Student: The target is the thiol:disulfide interchange protein DsbG from Pseudomonas aeruginosa: AEELPAPIRMVQEKGARILGSFDAPDGLRGYAAEYQNQGMALYLTPDGKHVLTGHLFDAQGKDLSREPLERLVYAPLAKEMWQKMEQSAWIADGRADAPRVVYLFSDPNCPYCTMFWEQARPWVDAGKVQLRHIMVGIIREDSEAKSAALLASKDPQKALHDHEQAGKASTLKPLAKIPAAVRKQLAGNMELMESMGAAATPAIFYLNAEGRMQQQQGAPQPDQLAEILGPR

The starting design is a 72-residue minibinder: MDDNYIYFALAVKAEYEGKEVKVYLFLRLNRKTGEVEELKMFYELKNGKLSEETLEKSLEKAKEFILSYYRR

Modelled complex:
């Protein structure tokens, strides 16, 4: 096992996770750490006896800490978050073999979730994207029970489609008694939404052209759709 | 007005006589100015009303969440 320098071990002992090291100028050695869900750059002095924390900038104002933190801290965390969404209780909207997947946290009473659903139809109907609706219940008292009705449906994909297509005319009824398994799914979806830093619907997660997870908070405008949903 | 806005729905927690009350908000963000505007704010109570101060604090909390996301 690789032994960390004493100043870096001290930071680790105070609760940080040391996730990797990186080259730094002027004899410094960089370490990327995560503490309380935030990336932290550490710089070991050349004598190995002292540590600095903070961002290192060059004379032109370029943040030399940004790329190492993205590569060593934030990209791996985003990969874990993507995997958690894949394992969540989502409802499919579109073909399973679509080349692109987009996750969103969605509330059946949220008109802006419906707005995004309508915007996405050209991509979804063409088989270019599958939306994965992670149902939550946050914007009205009966939201949880309506999300439960969708998840408990014999055909959740059709139930969601019918609800969104009908808009104001939707006949989706809140489920009177939520089965324990469905309640667990909804609680898990809500916990996941919070852990991803999202509190408003829709909250949309997608991979950009470089394959990096991005978040769109709120219903996007038309000029944002190609980045989220891909080429038309 | 329409092409420059991002629309959000969320709830924030407030308190009435020691009990939790959710305040529901529909907001929009102006992409050009960075300002957040209230479109609708409501809550459900069987008896009583939330104070104007509580509603203002609820709106400020919701706006701060939106602004903190978009300022990062």
């Amino acid at each position: 096992a690789e032994e960390l320098p004493a100043p870096i071990r001290m930071v680790q002992e105070k609760g940080a996770r040391i996730l990797g090291s990186f080259d730094a100028p002027d004899g410094l050695r960089g370490y990327a750490a995560e503490y309380q869900n935030q990336g932290m750059a550490l710089y070991l002095t050349p004598d190995g006896k002292h540590v600095l924390t903070g961002h290192l900038f060059d004379a032109q104002g370029k943040d030399l800490s940004r790329e190492p933190l993205e590569r060593l801290v934030y990209a791996p965390l985003a990969k874990e978050m993507w995997q958690k969404m894949e394992q969540s209780a989502w409802i499919a909207d579109g073909r399973a073999d679509a080349p692109r997947v987009v996750y969103l946290f969605s509330d059946p009473n949220c008109p802006y979730c419906t707005m995004f659903w309508e915007q996405a139809r050209p991509w979804v109907d063409a088989g270019k994207v599958q939306l994965r609706h992670i149902m939550v219940g946050i914007i009205r008292e009966d939201s949880e029970a309506k999300s439960a009705a969708l998840l408990a449906s014999k055909d959740p994909q059709k139930a969601l489609h019918d609800h969104e297509q009908a808009g104001k005319a939707s006949t989706l009824k809140p489920l009177a008694k939520i089965p324990a398994a469905v309640r667990k799914q909804l609680a898990g979806n809500m916990e996941l939404m919070e852990s991803m830093g999202a509190a408003a619907t829709p909250a949309i997660f997608y991979l950009n052209a470089e394959g990096r997870m991005q978040q769109q908070q709120g219903a996007p405008q038309p000029d944002q759709l190609a980045e989220i949903l891909g080429p038309r | 007005m329409d092409d420059n806005y991002i629309y959000f729905a969320l709830a924030v927690k407030a308190e009435y006589e020691g009990k939790e009350v959710k305040v529901y908000l529909f907001l929009r963000l102006n992409r050009k100015t960075g300002e957040v505007e209230e479109l609708k704010m409501f809550y459900e109570l069987k008896n009583g009303k939330l104070s104007e101060e509580t509603l203002e604090k609820s709106l400020e909390k919701a706006k701060e969440f939106i602004l903190s996301y978009y300022r990062r």

Where do they meet?

Tutor: The binder's first strand makes backbone hydrogen bonds with target Thr201 and Ala219. Around it lie target Cys110 to Met115, the Ile138 to Glu141 loop, Ala198 to Ala200, and Gln215 to Gln224. All structures and outcomes here are computed, not measured. Each design is compared with the parent, the best design so far.

Student: Binder Asp3 grazes target Gln221, Tyr24 lies against target Ile138, Ile139 and Arg140, and Phe42 meets that arginine too. Do D3Y, Y24E and F42Y hurt binding?

Tutor: Yes, they hurt predicted binding. Tyr3 reaches target Pro222 and Asp223, and Glu24 forms a salt bridge with Arg140. But Glu24 loses Ile138, and Tyr42 only brushes Arg140, so the gains may not repay the lost aromatic packing.

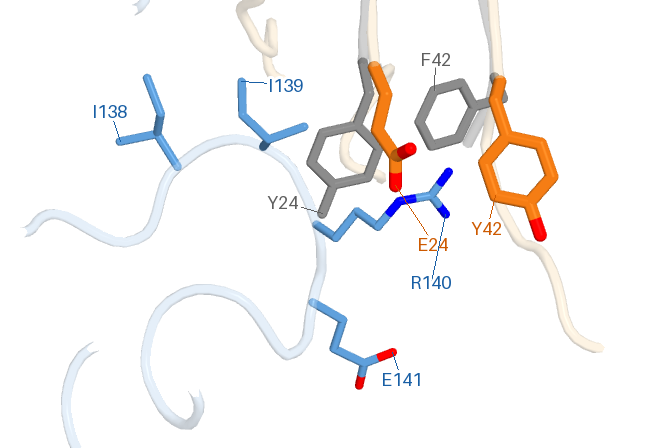
Y24E and F42Y beside target Ile138 to Glu141, with old side chains gray, new ones orange and target residues blue. Here and below, any dashes link polar atoms that lie close in one sampled model; a bond that most other predictions lack is treated as absent in the text.

Student: Binder Phe8 covers target Ala200, Gln217 and Gly218, Arg31 pairs with target Asp223, and Tyr69 contacts target Gln215 and Gln217. Does binding get worse or better with F8T, R31N and Y69L?

Tutor: Far worse, the prediction says, with no reliable placement of the binder. Losing two rings and a salt bridge could explain it, but their shares cannot be separated.

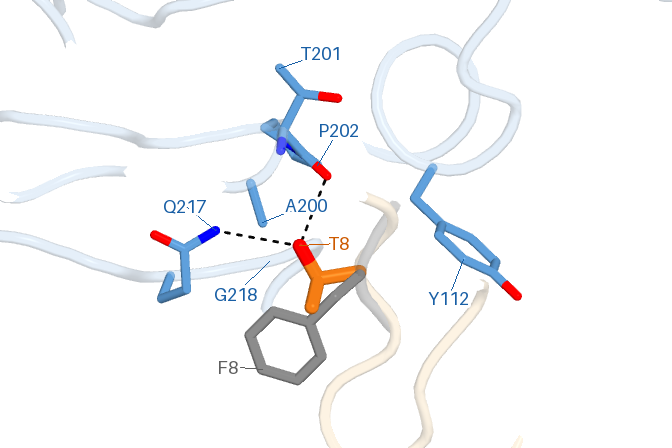
F8T near target Ala200, Gln217 and Gly218.

Student: Binder Ile6 touches target Gly218, while Ala9 sits among target Cys110, Tyr112 and Ile139. Should I expect I6K and A9V, with Y69L, to boost binding?

Tutor: No, expect a steep decline. The pose becomes uncertain. Perhaps branched valine crowds a space that fits alanine's methyl group.

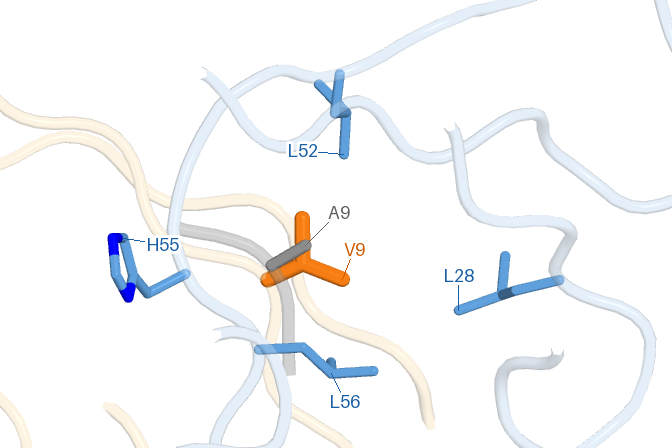
A9V near target Leu28, Leu52, His55 and Leu56, with the parent overlaid on the new pose.

Student: At those same binder positions, Phe8, Ala9 and Tyr69, do F8S, A9L and Y69L favour binding or disfavour it?

Tutor: They strongly disfavour it in the prediction, and no dependable complex emerges. Serine probably leaves the ring's patch bare, while leucine may overfill alanine's niche.

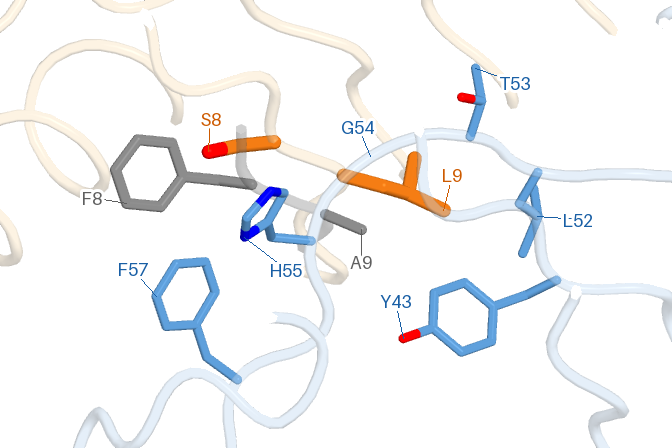
A9L and F8S near target Tyr43, His55 and Phe57, with the parent overlaid on the new pose.

Student: Binder Met41 has no lasting target contact, Glu44 lies by target Glu141, and Phe65 rests on target Ala198 and Ala199. Do M41R, E44Y and F65Y weaken binding?

Tutor: Yes, predicted binding drops sharply, leaving no trustworthy contacts to explain why. The new charge at 41 or hydroxyl at 65 might be poorly accommodated.

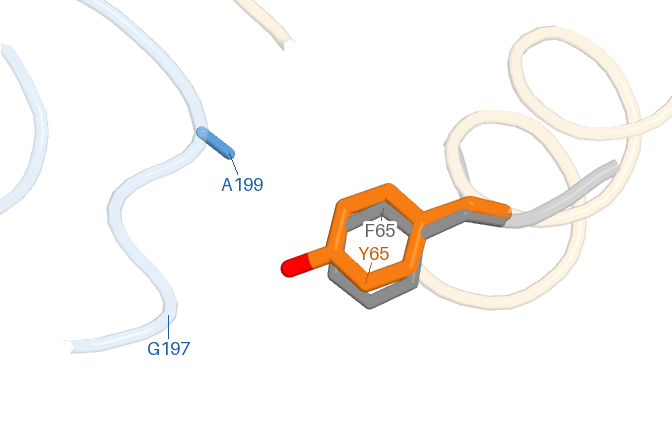
F65Y near target Gly197 and Ala199, with the parent overlaid on the new pose.

Student: Binder Asn4 brushes target Gln221, Ala9 adjoins target Cys110, and Ile66 makes no regular contact. Say we introduce N4L, A9L and I66E. Gain, loss, or no real change?

Tutor: A large predicted loss, with the binder's position unresolved. Crowding at 9 is again plausible, though glutamate at 66 could also unsettle the binder's helix.

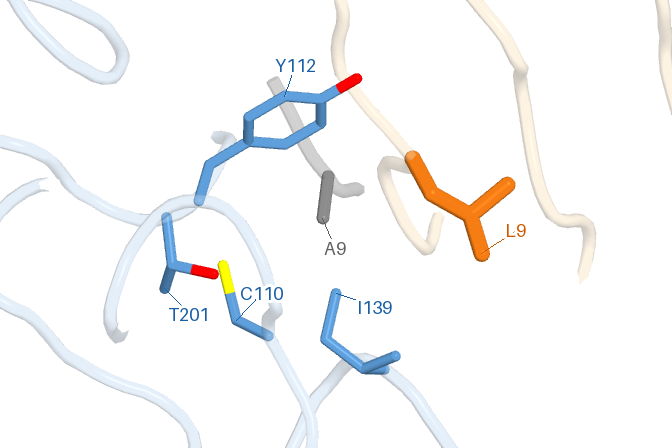
A9L among target Cys110, Tyr112, Ile139 and Thr201.

Student: Binder Phe26 contacts target Pro111, Tyr112 and Ile139, while Phe42 and Glu44 face target Arg140 and Glu141. Do F26Y, F42R and E44Y hurt binding?

Tutor: No, predicted binding is essentially unchanged, and the parent stays. Tyr26 keeps Tyr112 and Ile139 but loses Pro111. Tyr44 removes the like-charge pairing with Glu141, while Arg42 creates one with Arg140, so the effects may cancel.

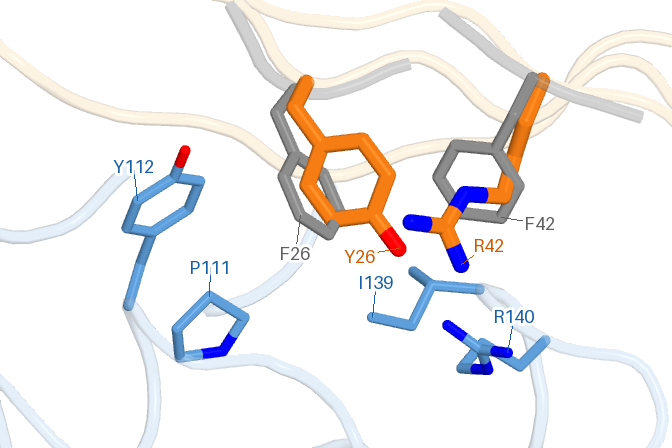
F26Y and F42R with target Pro111, Tyr112, Ile139 and Arg140.

Student: Binder Leu10 touches target Ala200, Asp3 skims target Gln221, and Phe42 leans on target Arg140. Is binding worse or better with D3E, L10M and F42W?

Tutor: Better, by the prediction, so this becomes the parent. Met10 reaches both target Ala199 and Ala200, Trp42 stays on Arg140, and Glu3 remains peripheral. Flexible methionine may follow the alanine loop more closely, and tryptophan offers arginine a broader aromatic face, though neither is tested alone.

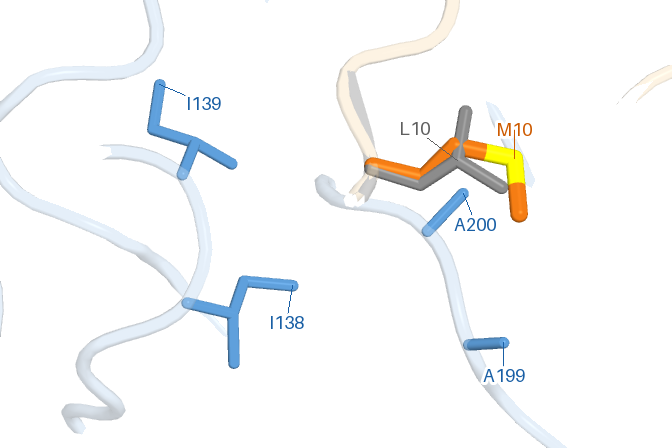
L10M near target Ile138, Ile139, Ala199 and Ala200.

Student: Binder Met1 grazes target Met115, and Tyr7 rests on target Tyr112. Should I expect M1F and Y7T, with M10F at the alanine loop, to boost binding?

Tutor: No, expect a large decline, with no settled pose. Threonine may be too short to cover Tyr112, or phenylalanine too rigid for the loop.

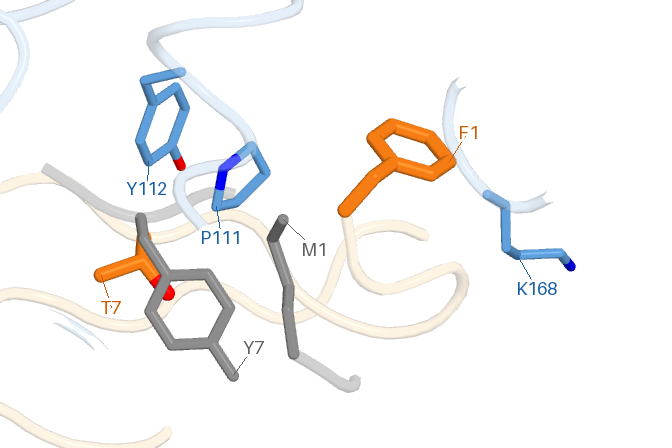
Y7T and M1F near target Pro111, Tyr112 and Lys168, with the parent overlaid on the new pose.

Student: Binder Glu3 hardly reaches target Gln221, while Phe8 and Tyr69 share target Gln217. Do E3Y, F8E and Y69S favour binding or disfavour it?

Tutor: They heavily disfavour predicted binding, and the placement is unreliable. Burying a carboxylate where the Phe8 ring lies would probably be costly.

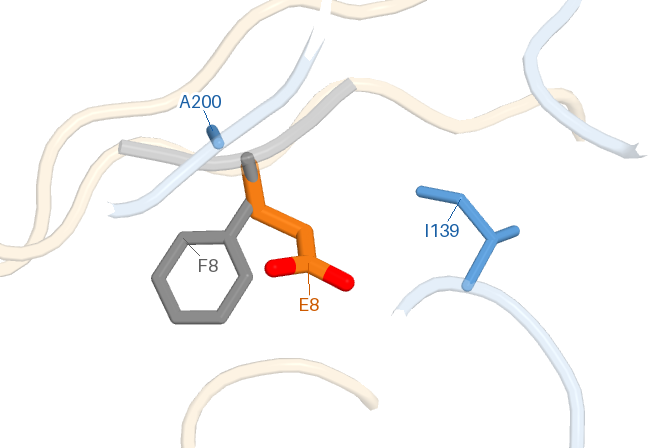
F8E near target Ile139 and Ala200, with the parent overlaid on the new pose.

Student: Binder Ala9 meets target Cys110, Tyr112 and Ile139, Met10 spans target Ala199 and Ala200, and Glu44 neighbours target Glu141. Do A9S, M10L and E44Y weaken binding?

Tutor: Yes, as modelled, they do. Ser9 keeps the backbone bond to target Thr201 but loses Tyr112, and Leu10 loses Ala199. Tyr44 now touches Glu141, apparently without making up for the lost nonpolar contact.

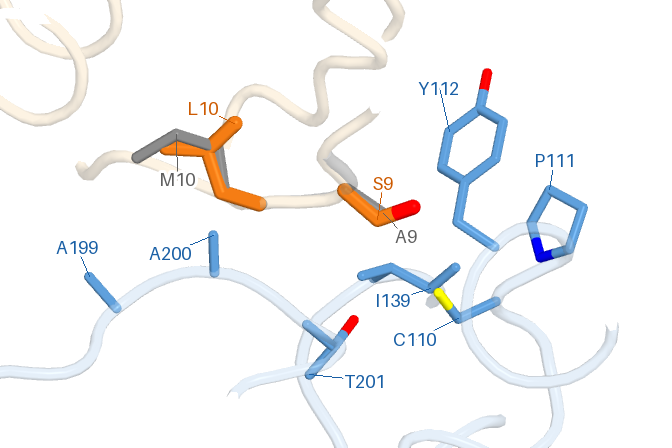
A9S and M10L with target Cys110, Tyr112, Ala199 and Ala200.

Student: Binder Tyr7 lies on target Tyr112, Phe8 on the patch around target Gly218, and Tyr24 on target Ile138 to Arg140. Say we introduce Y7R, F8L and Y24E. Gain, loss, or no real change?

Tutor: A predicted loss. Arg7 and Leu8 keep the old partners, and Glu24 again gains the salt bridge but loses Ile138. Binder Trp42 also leaves target Arg140, and Ala9 leaves target Cys110. The original rings may simply fit more snugly.

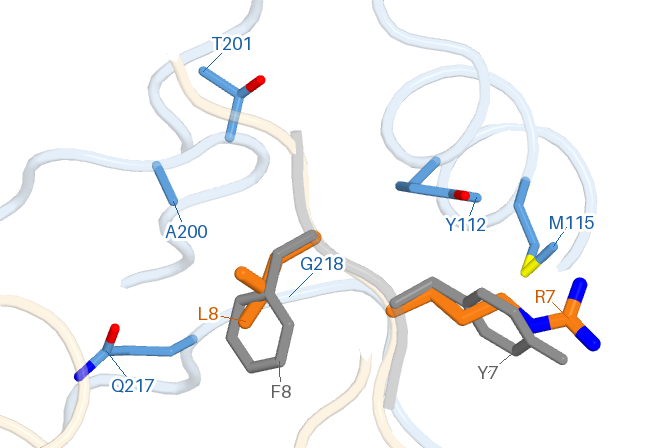
F8L and Y7R with target Tyr112, Ala200, Gln217 and Gly218.

Student: Binder Asn47 has no stable contact, Phe65 now touches target Ala199 and Gln217, and Tyr69 meets Gln217 and hydrogen-bonds to the target Gln215 backbone. Do N47D, F65W and Y69Q hurt binding?

Tutor: No, they help predicted binding, making this the parent. Trp65 spreads over target Ala198, Ala199, Ala200 and Gln217. Gln69 keeps Gln217 but gives up Gln215. Alanines leave room for a broad ring, whose coverage probably outweighs the lost hydrogen bond.

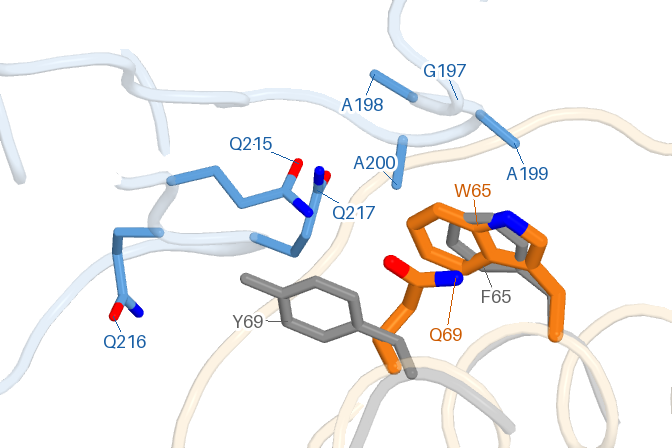
F65W and Y69Q beside target Gly197 to Ala200 and Gln215 to Gln217.

Student: Binder Glu3 skims target Gln221, Ala9 nestles by target Cys110, and Gln69 touches target Gln217. Is binding worse or better with E3S, A9E and Q69S?

Tutor: Much worse is the prediction, with no credible pose. Glutamate brings both bulk and charge into alanine's largely nonpolar niche, making it the likeliest cause.

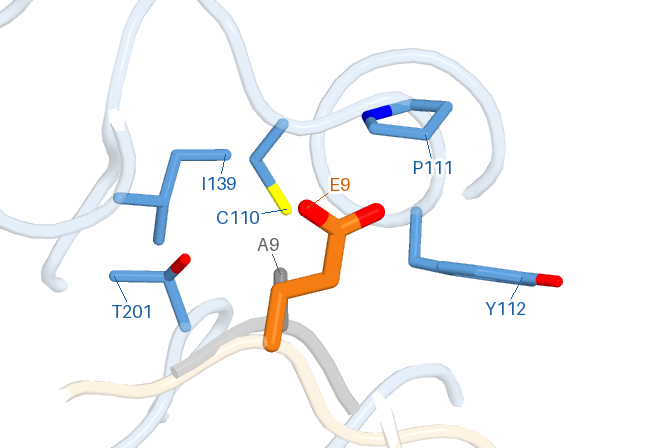
A9E among target Cys110, Tyr112, Ile139 and Thr201.

Student: Binder Lys40, Asp47 and Lys57 lack persistent target contacts. Should I expect K40E, D47N and K57R to boost binding?

Tutor: Yes, a slight boost is predicted, and this becomes the parent. None of the new residues engages the target consistently, though binder Met1 settles against target Met115. The contacts offer no clear explanation.

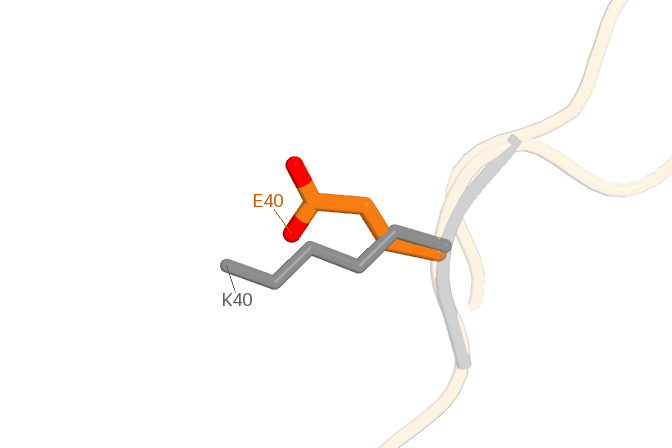
K40E, with no target residue close enough to draw.

Student: Binder Leu25, Glu38 and Arg71 also make no regular contact. Do L25M, E38L and R71N favour binding or disfavour it?

Tutor: Neither, the prediction suggests, so the parent stays. The replacements remain off the interface. Binder Met1 loses target Met115 and Asp2 loses its hydrogen bond to target Gln221, hinting that these terminal contacts matter little.

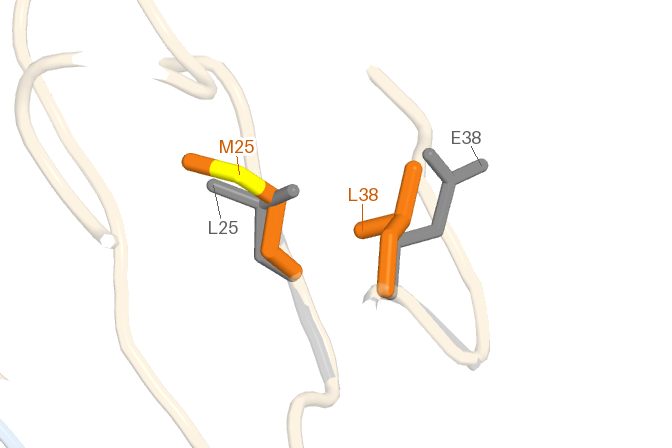
L25M and E38L, with no target residue close enough to draw.

Student: Which design is best overall?

Tutor: The one carrying D3E, L10M, K40E, F42W, K57R, F65W and Y69Q, with position 47 back to asparagine: MDENYIYFAMAVKAEYEGKEVKVYLFLRLNRKTGEVEELEMWYELKNGKLSEETLERSLEKAKEWILSQYRR

Its interface is confidently modelled, and its predicted binding is far better than the starting design's.

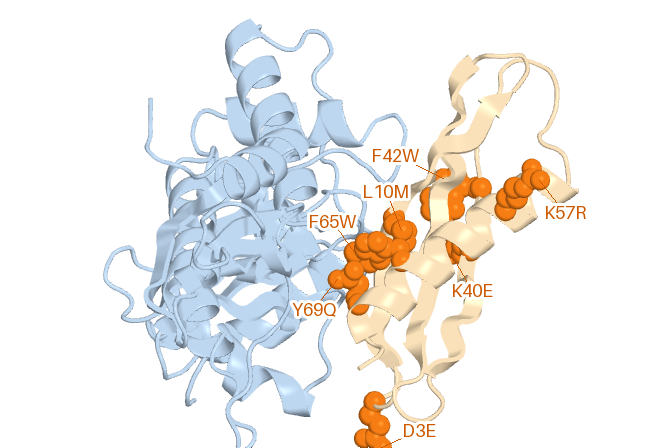
The final complex, with the target pale blue, the binder pale orange and substituted side chains as orange spheres.

Student: What does this target want from a binder?

Tutor: The predictions favour a strand whose positions 7 and 9 pair with the backbone of target Ala219 and Thr201, with aromatic rings at 7 and 8, alanine at 9 and methionine at 10. Around it, they favour broad packing: binder Tyr24 and Trp42 on target Arg140, Phe26 on target Tyr112, and Trp65 across the target's alanine loop. Binder Arg31 keeps its salt bridge to target Asp223, and glutamine suffices at 69 alongside Trp65.

They disfavour designs with anything larger or more polar at 9, small or charged residues at 8, or glutamate replacing the ring at 24. Because the substitutions come in groups, each single-position preference remains an inference.